A nanobody against a ribosome hibernation promoting factor

A binding site built largely from β-strands poses a mixed chemical problem: exposed backbone groups need hydrogen-bond partners, nonpolar side chains need cover, and charges need compensation for the water they lose. The ribosome hibernation promoting factor of Porphyromonas cangingivalis presents all of these within one short stretch of chain. The binding effects and structures described here come from computation, and none has been measured in a laboratory.

The target sequence is: MKLRVQHTNFEATEKLIQYTEKKVGKLEKFYADIINAEVLLSVEKPETNHNKSAKITLVVKDDNLFAEKVADTFEEAVNQACEALEKQLDKYKDKVRGK

The starting binder, a 116-residue nanobody, is: EVQLQASGGGLVQAGGSLRLSCAASRSLSDYPYSGWYRQAPGKQRELVASIFSDGNTYYPDSVKGRFAISRDNAENTVYLQMNSLKPEDTAVYYCNTRDSDGEQFWGQGTQVTVSS

Here is the predicted structure of the unmutated complex.
Amino acid sequence: MKLRVQHTNFEATEKLIQYTEKKVGKLEKFYADIINAEVLLSVEKPETNHNKSAKITLVVKDDNLFAEKVADTFEEAVNQACEALEKQLDKYKDKVRGK
Amino acid sequence: EVQLQASGGGLVQAGGSLRLSCAASRSLSDYPYSGWYRQAPGKQRELVASIFSDGNTYYPDSVKGRFAISRDNAENTVYLQMNSLKPEDTAVYYCNTRDSDGEQFWGQGTQVTVSS
Repeated sequence: MKLRVQHTNFEATEKLIQYTEKKVGKLEKFYADIINAEVLLSVEKPETNHNKSAKITLVVKDDNLFAEKVADTFEEAVNQACEALEKQLDKYKDKVRGK
Repeated sequence: EVQLQASGGGLVQAGGSLRLSCAASRSLSDYPYSGWYRQAPGKQRELVASIFSDGNTYYPDSVKGRFAISRDNAENTVYLQMNSLKPEDTAVYYCNTRDSDGEQFWGQGTQVTVSS
């Protein structure tokens, strides 16, 4: 799985990047044939709370899987997006295996 | 629940062009992902183009450079411009959109047939 983490409208710390790479990287345990993972971390509406966004796109053979979550921390947003993608990966695996 | 209406399919000679339209029954501003998929008889459905609300697009190698997806939020419509069509592009084409939770909504298919 080729993994890319990008960030905009803030300076991502090395700790945050490593957390994100570790958490998203674990999705390969759910489905080994993920081709690419694209992560965008951003701050939305900087004058507000609850404004840390994680957009995660997984490229698989015949589809994209996508989740976007906003939370108080980037770690929480990444966790929530990964949980949504785990459910989508389970459905995708069922479609590919048994139709 | 958003309803999608795909149109613009038809019969075209190889090397020709078609433009597909996918009209949404609700504002696309609430749907950060839209995509076009195709399914030929006896094959699995495959993604041919996707577009995100930030304007980023994705194309598999089989159509890259020939297909272009676009999105018109004022008309609540997603377009697929298909150029340099080949017989292997013959399929039923489906549009798809997704909310921020990843819940999917599918249109009815439109047939595209490319003759040699």

Residues are numbered sequentially along each chain, not by an antibody convention. The site centers on the target's strand from Asp63 to Lys69, flanked by further strand residues, the loop residue Asp62 and the helical Gln88. The binder meets it with its framework and all three complementarity-determining regions (CDRs). Every mutation is made in the binder, and each design is compared with the template, the best design up to that point.

The variant with phenylalanine in place of Tyr58 and tryptophan in place of Arg98 shows much poorer predicted binding. In the template, Tyr58 of CDR2 rests on the target's Val59, while Arg98 of CDR3 forms a salt bridge with the target's Asp63 and a hydrogen bond to its Asn64 backbone. The variant has no reliable pose. Tryptophan cannot supply the positive charge, a plausible cause, though the lost tyrosine hydroxyl may contribute.

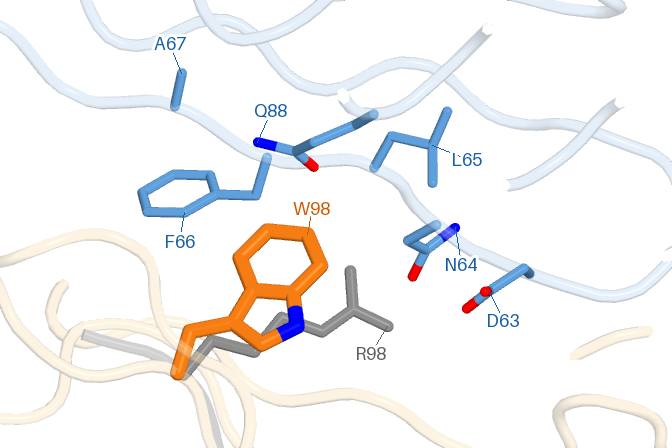
Tryptophan in place of Arg98, overlaid on the template's pose near the target's Asp63 and Asn64, with the old side chain gray, the new one orange and target residues blue. Here and below, any dashes link polar atoms that lie close in one sampled model; the description keeps to bonds found in a majority of the models.

Should the binder carry threonine in place of Tyr33 and tryptophan in place of Asp54, its affinity is expected to fall. Tyr33 of CDR1 lies against the target's Asn64 and Phe66, and Asp54 of CDR2 grazes the target's Leu40 and Lys55. The new complex is uncertain, but threonine probably covers less surface than the ring it replaces.

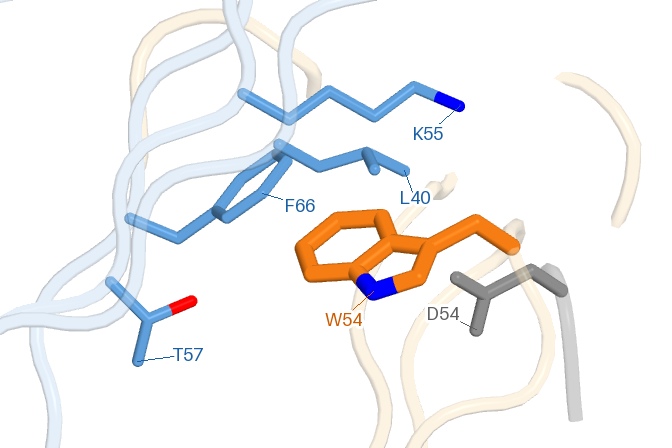
Tryptophan in place of Asp54, with the target's Leu40, Lys55, Thr57 and Phe66.

With serine in place of Asn56 and methionine in place of Gln104, the binder likely ranks below the template. Neither original residue, in CDR2 and CDR3 respectively, touches the target consistently, yet the variant cannot be placed with confidence. The contacts do not explain this result.

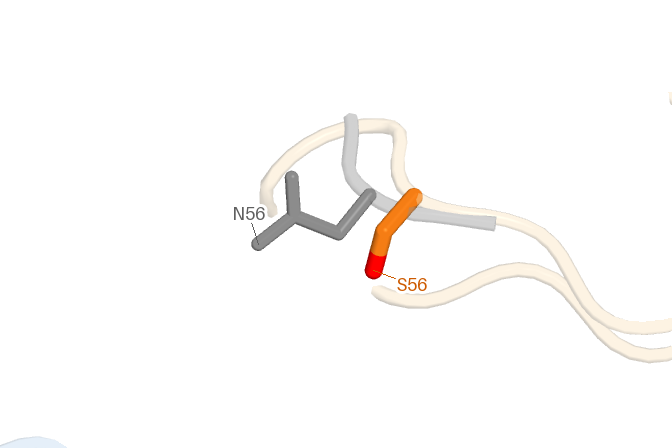
Serine in place of Asn56, with no target residue near enough to draw.

The design with serine in place of Asp54 and proline in place of Asn56 shows weaker computed binding. These CDR2 positions have little or no target contact in the template, and no dependable pose emerges. Aspartate and asparagine often stabilize turns, so the loop's shape may suffer.

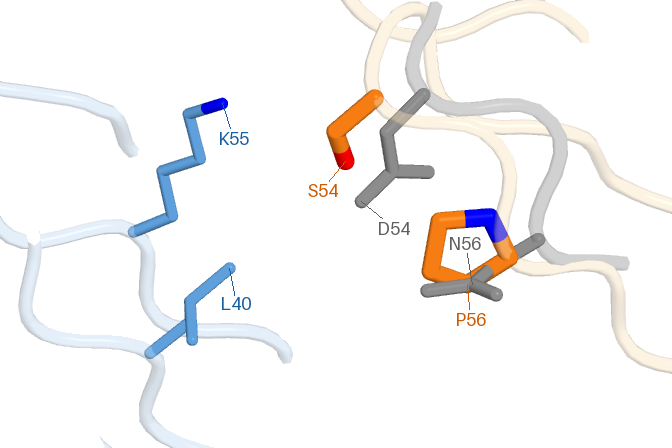
Serine in place of Asp54 and proline in place of Asn56, near the target's Leu40 and Lys55.

Given tryptophan in place of Tyr33 and valine in place of Arg98, the binder's predicted affinity falls sharply. Its position on the target becomes unclear. Valine can neither reach nor neutralize the target's Asp63 as arginine does, and the larger ring may fit poorly against the target's Asn64 and Phe66.

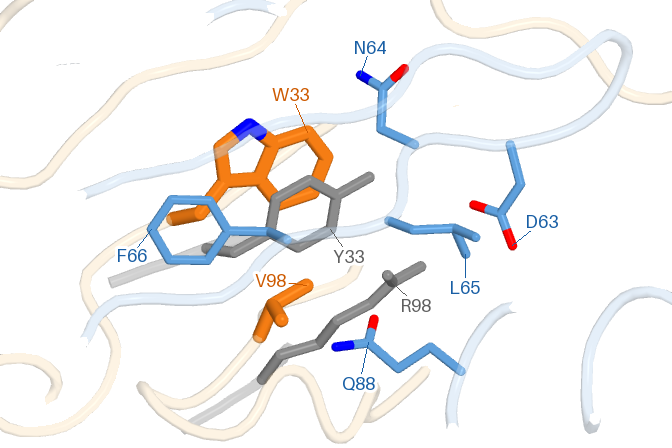
Tryptophan in place of Tyr33 and valine in place of Arg98, beside the target's Asp63, Asn64 and Phe66.

With leucine in place of Ser50 and methionine in place of Ser100, the design is predicted to rank below the template as a binder. Ser50 of CDR2 hydrogen-bonds to the target's Asn64, and Ser100 of CDR3 pairs backbone to backbone with the target's Glu68. No trustworthy pose is found. Methionine could keep a backbone bond, whereas leucine has no hydroxyl to offer, which makes position 50 the likelier cause.

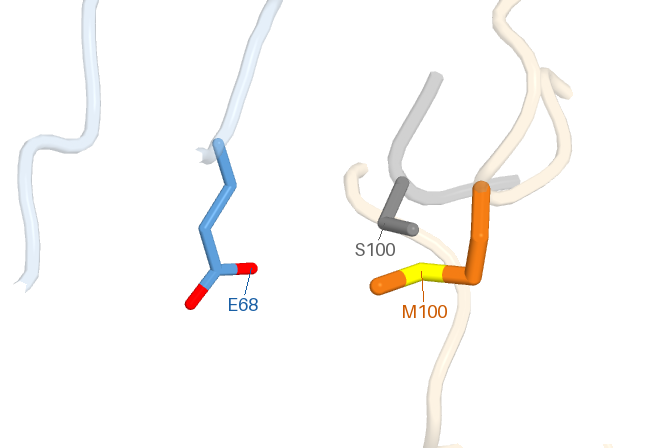
Methionine in place of Ser100, overlaid on the template's pose beside the target's Glu68.

The variant with tryptophan in place of Phe52 and asparagine in place of Asp101 shows poorer modelled binding. Phe52 of CDR2 leans on the target's Thr57 and Phe66, while Asp101 of CDR3 forms a salt bridge with the target's Lys69. The new arrangement is unresolved, but added bulk and lost charge are both credible penalties.

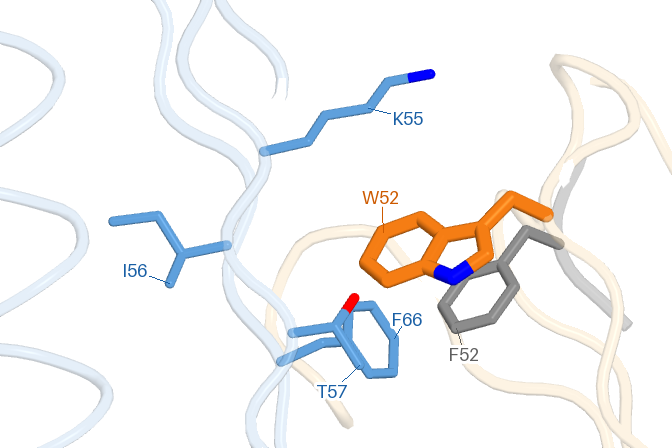
Tryptophan in place of Phe52, near the target's Lys55, Thr57 and Phe66.

Should the binder carry leucine in place of Arg98 and tryptophan in place of Gly102, its affinity is predicted to drop steeply. No convincing complex forms in the model. Leucine gives up the salt bridge to the target's Asp63, and tryptophan may crowd the spot where Gly102 of CDR3 just brushes the target's Phe66 and Gln88.

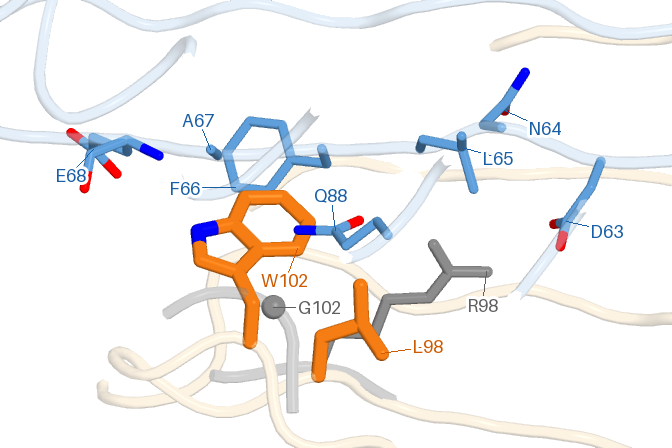
Leucine in place of Arg98 and tryptophan in place of Gly102, overlaid on the template's pose near the target's Asp63, Phe66 and Gln88.

With serine in place of Phe52 and leucine in place of Gly102, the binder likely ranks far below the template. Its pose is undetermined. Serine may offer too little surface to the target's Phe66, or there may be no room for a side chain at position 102, between the target's strand and helix.

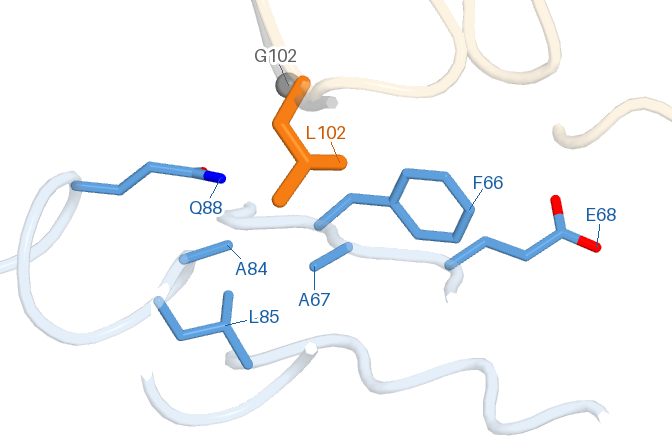
Leucine in place of Gly102, overlaid on the template's pose near the target's Phe66, Ala84 and Gln88.

The variant with threonine in place of Phe52 and histidine in place of Ser100 shows much better predicted binding, and becomes the template. Thr52 lets go of the target's Thr57 but stays against its Phe66. His100 keeps the backbone pairing with the target's Glu68, adding packing and further hydrogen bonding to it. Elsewhere, Asp54 settles onto the target's Leu40, and Arg98 reaches the target's Leu65 and Gln88. A compact residue at 52 may let the binder seat more closely, although this design cannot apportion the credit.

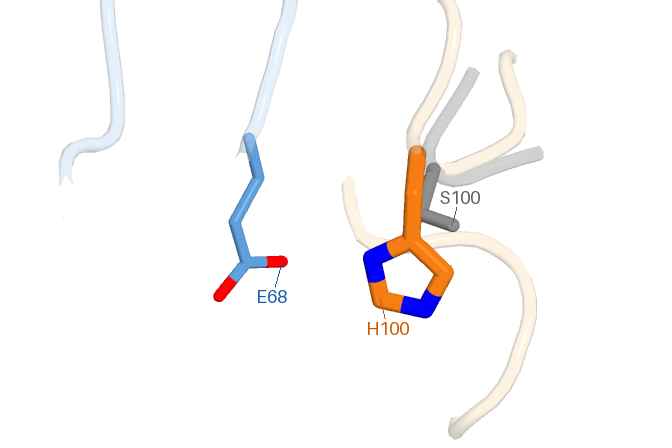
Histidine in place of Ser100, beside the target's Glu68.

Should this template take leucine in place of Tyr33 and leucine in place of Asp101, its computed affinity falls greatly. Tyr33 now hydrogen-bonds to the target's Asn64 as well as packing, and Asp101 adds a backbone bond to the target's Gln88 to its salt bridge. The variant has no secure pose, plausibly because leucine can reproduce neither side chain's polar interaction.

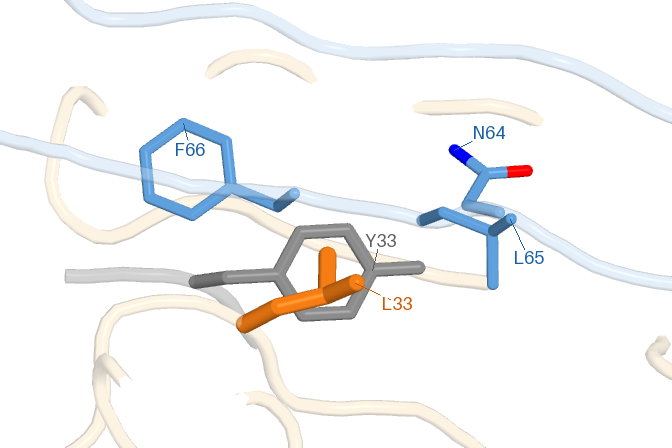
Leucine in place of Tyr33, near the target's Asn64, Leu65 and Phe66.

With phenylalanine in place of Pro32 and aspartate in place of Asn56, the design is expected to rank well below the template. Pro32 of CDR1 sits on the target's Phe66, while Asn56 still has no lasting partner. The variant cannot be positioned reliably. Phenylalanine may be too large here, and it also removes proline's restraint on the loop.

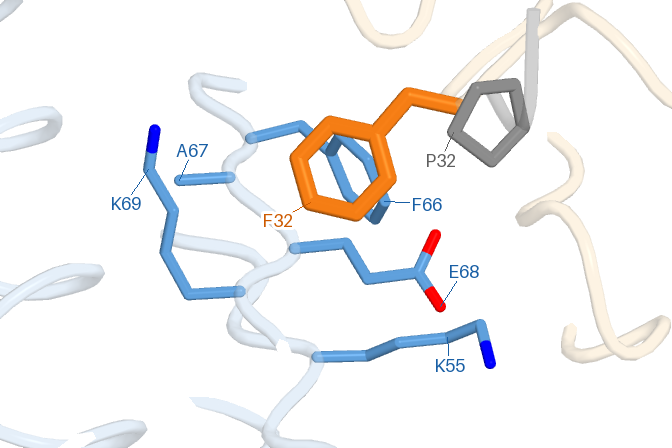
Phenylalanine in place of Pro32, overlaid on the template's pose near the target's Phe66 and Glu68.

The design with proline in place of Asp54 and glutamine in place of Glu103 shows reduced binding in the model. Pro54 still touches the target's Leu40, but neutral Gln103 in CDR3 loses the glutamate's salt bridge to the target's Lys91. Arg98 also withdraws from the target's Leu65 and Gln88. A new hydrogen bond from Asn56 to the target's Gln6 apparently fails to compensate.

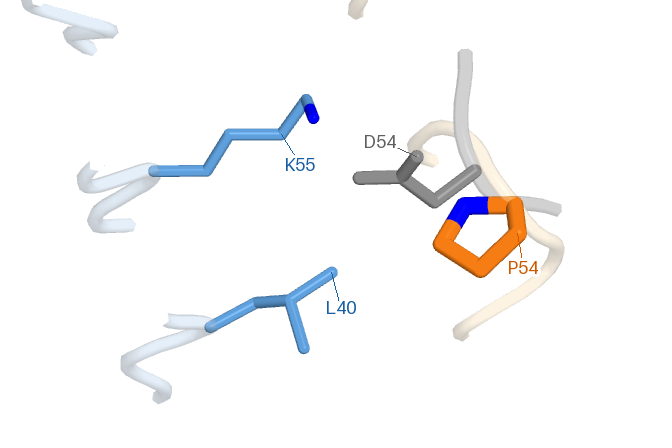
Proline in place of Asp54, beside the target's Leu40 and Lys55.

Given threonine in place of Tyr33 and valine in place of Tyr58, the binder's affinity is predicted to fall markedly. No clear pose remains. The short, branched replacements probably cannot span the distances that the rings cover, from position 33 to the target's Asn64 and Phe66 and from position 58 to its Val59.

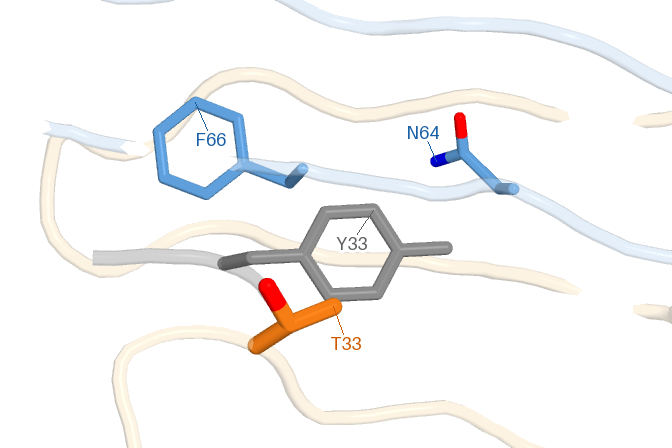
Threonine in place of Tyr33, near the target's Asn64 and Phe66.

With alanine in place of Ser53 and phenylalanine in place of Asn56, the binder likely ranks lower than the template. Ala53 in CDR2 loses a marginal contact with the target's Lys55, while Phe56 gains packing against the target's Glu38 and Thr57. Added contact need not be favorable: covering a carboxylate with a nonpolar ring may cost more than it returns.

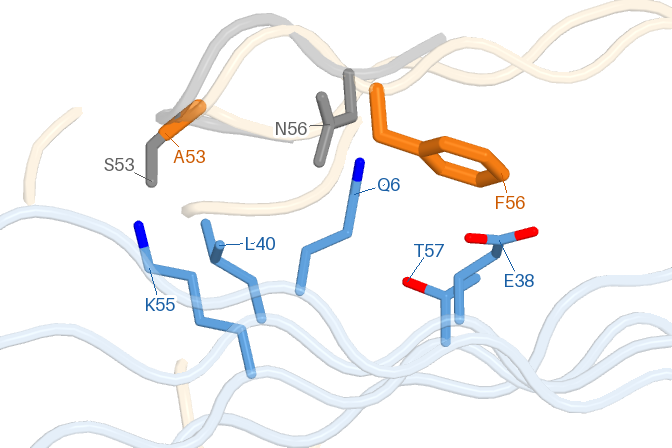
Alanine in place of Ser53 and phenylalanine in place of Asn56, near the target's Glu38, Lys55 and Thr57.

The variant with phenylalanine in place of Pro32 and glutamine in place of Tyr33 shows far weaker predicted binding. Both residues that CDR1 sets against the target's Phe66 change, and the pose becomes doubtful. Glutamine could hydrogen-bond to the target's Asn64, but lacks the flat face that tyrosine also provides.

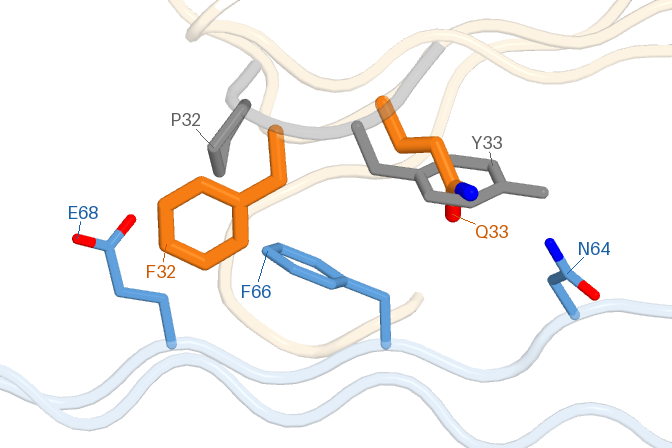
Phenylalanine in place of Pro32 and glutamine in place of Tyr33, near the target's Asn64, Phe66 and Glu68.

Should the binder carry phenylalanine in place of Thr52 and serine in place of Asn56, its expected affinity drops substantially. The restored ring regains the target's Thr57, but Asp54 leaves the target's Leu40, and Arg98 its Leu65 and Gln88. These are the contacts that arrived with threonine, and they vanish although His100 remains, suggesting that the ring hinders close seating. Ser56 has no steady contact, but it appears in an earlier design predicted to be weaker and may share responsibility.

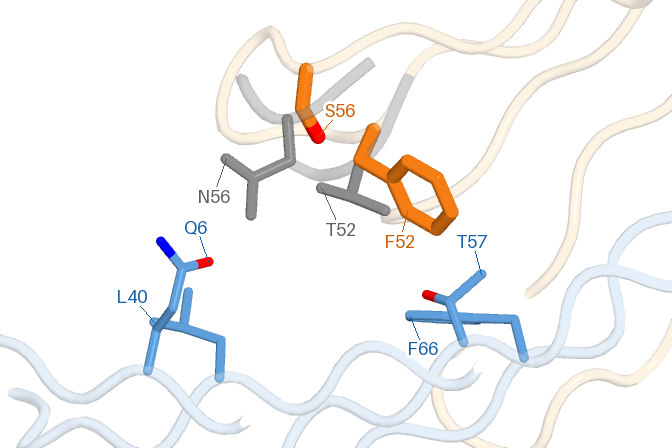
Phenylalanine in place of Thr52 and serine in place of Asn56, near the target's Leu40, Thr57 and Phe66.

With lysine in place of Arg98 and serine in place of His100, the binder likely ranks above the template, and both mutations are carried forward. Lys98 preserves the salt bridge to the target's Asp63 and the bond to its Asn64 backbone, while giving up its Leu65 and Gln88. Ser100 keeps backbone pairing and packing with the target's Glu68, without histidine's extra hydrogen bonding. The surrendered contacts thus seem dispensable, though the contacts alone do not account for the gain.

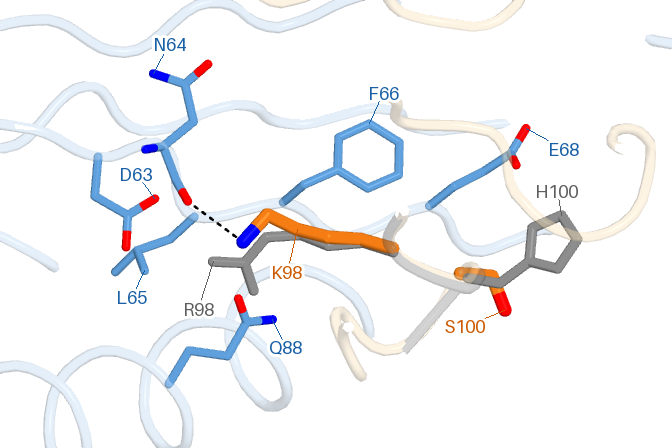
Lysine in place of Arg98 and serine in place of His100, near the target's Asp63, Asn64 and Glu68.

The variant with lysine in place of Asp54 and serine in place of Lys98 shows much poorer computed binding. It has no well-defined pose. Serine leaves the target's Asp63 without its positive partner, and lysine at 54, where aspartate rests on the target's Leu40 and Lys55, may introduce repulsion between like charges.

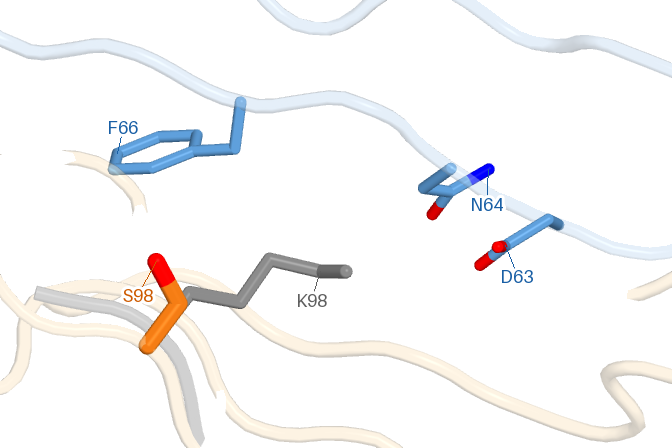
Serine in place of Lys98, overlaid on the template's pose near the target's Asp63, Asn64 and Phe66.

The best design overall has threonine in place of Phe52 and lysine in place of Arg98, with position 100 back to serine. It is predicted to bind far better than the starting nanobody, through a confidently modelled interface.

Its sequence is: EVQLQASGGGLVQAGGSLRLSCAASRSLSDYPYSGWYRQAPGKQRELVASITSDGNTYYPDSVKGRFAISRDNAENTVYLQMNSLKPEDTAVYYCNTKDSDGEQFWGQGTQVTVSS

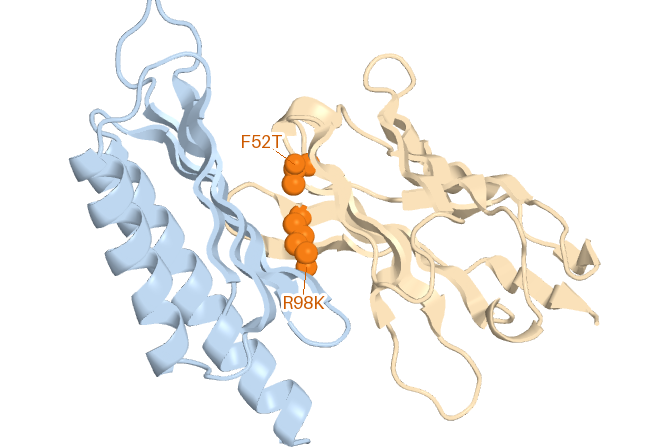
The final complex, with the target pale blue, the binder pale orange and the side chains that differ from the start as orange spheres.

The predictions favor a binder that follows the target's strand and answers its charges. They favor a long, positive side chain at binder position 98, facing the target's Asp63: every design with a neutral residue there is predicted to be far worse. Around the target's Phe66 they favor Pro32, the ring and hydroxyl of Tyr33, and a compact threonine at 52. In CDR3, Ser100 and Gly102 pair through their backbones with the target's Glu68 and Phe66, and Asp101 supplies a negative charge for its Lys69. Ser50 offers a hydroxyl to the target's Asn64, and Tyr58 covers its Val59. In the framework, Tyr37 bonds to the target's Asp63 and Leu47 to its Asp62 backbone; these positions are untested, as is Glu46, which lies near the like charge of that Asp62.

The predictions discourage bulk at binder positions 32, 52 and 102, loss of charge at 98, 101 or 103, and changes to Tyr33, Asp54 or Asn56. Because mutations come in pairs, these preferences are inferences, best supported where different substitutions at one position agree.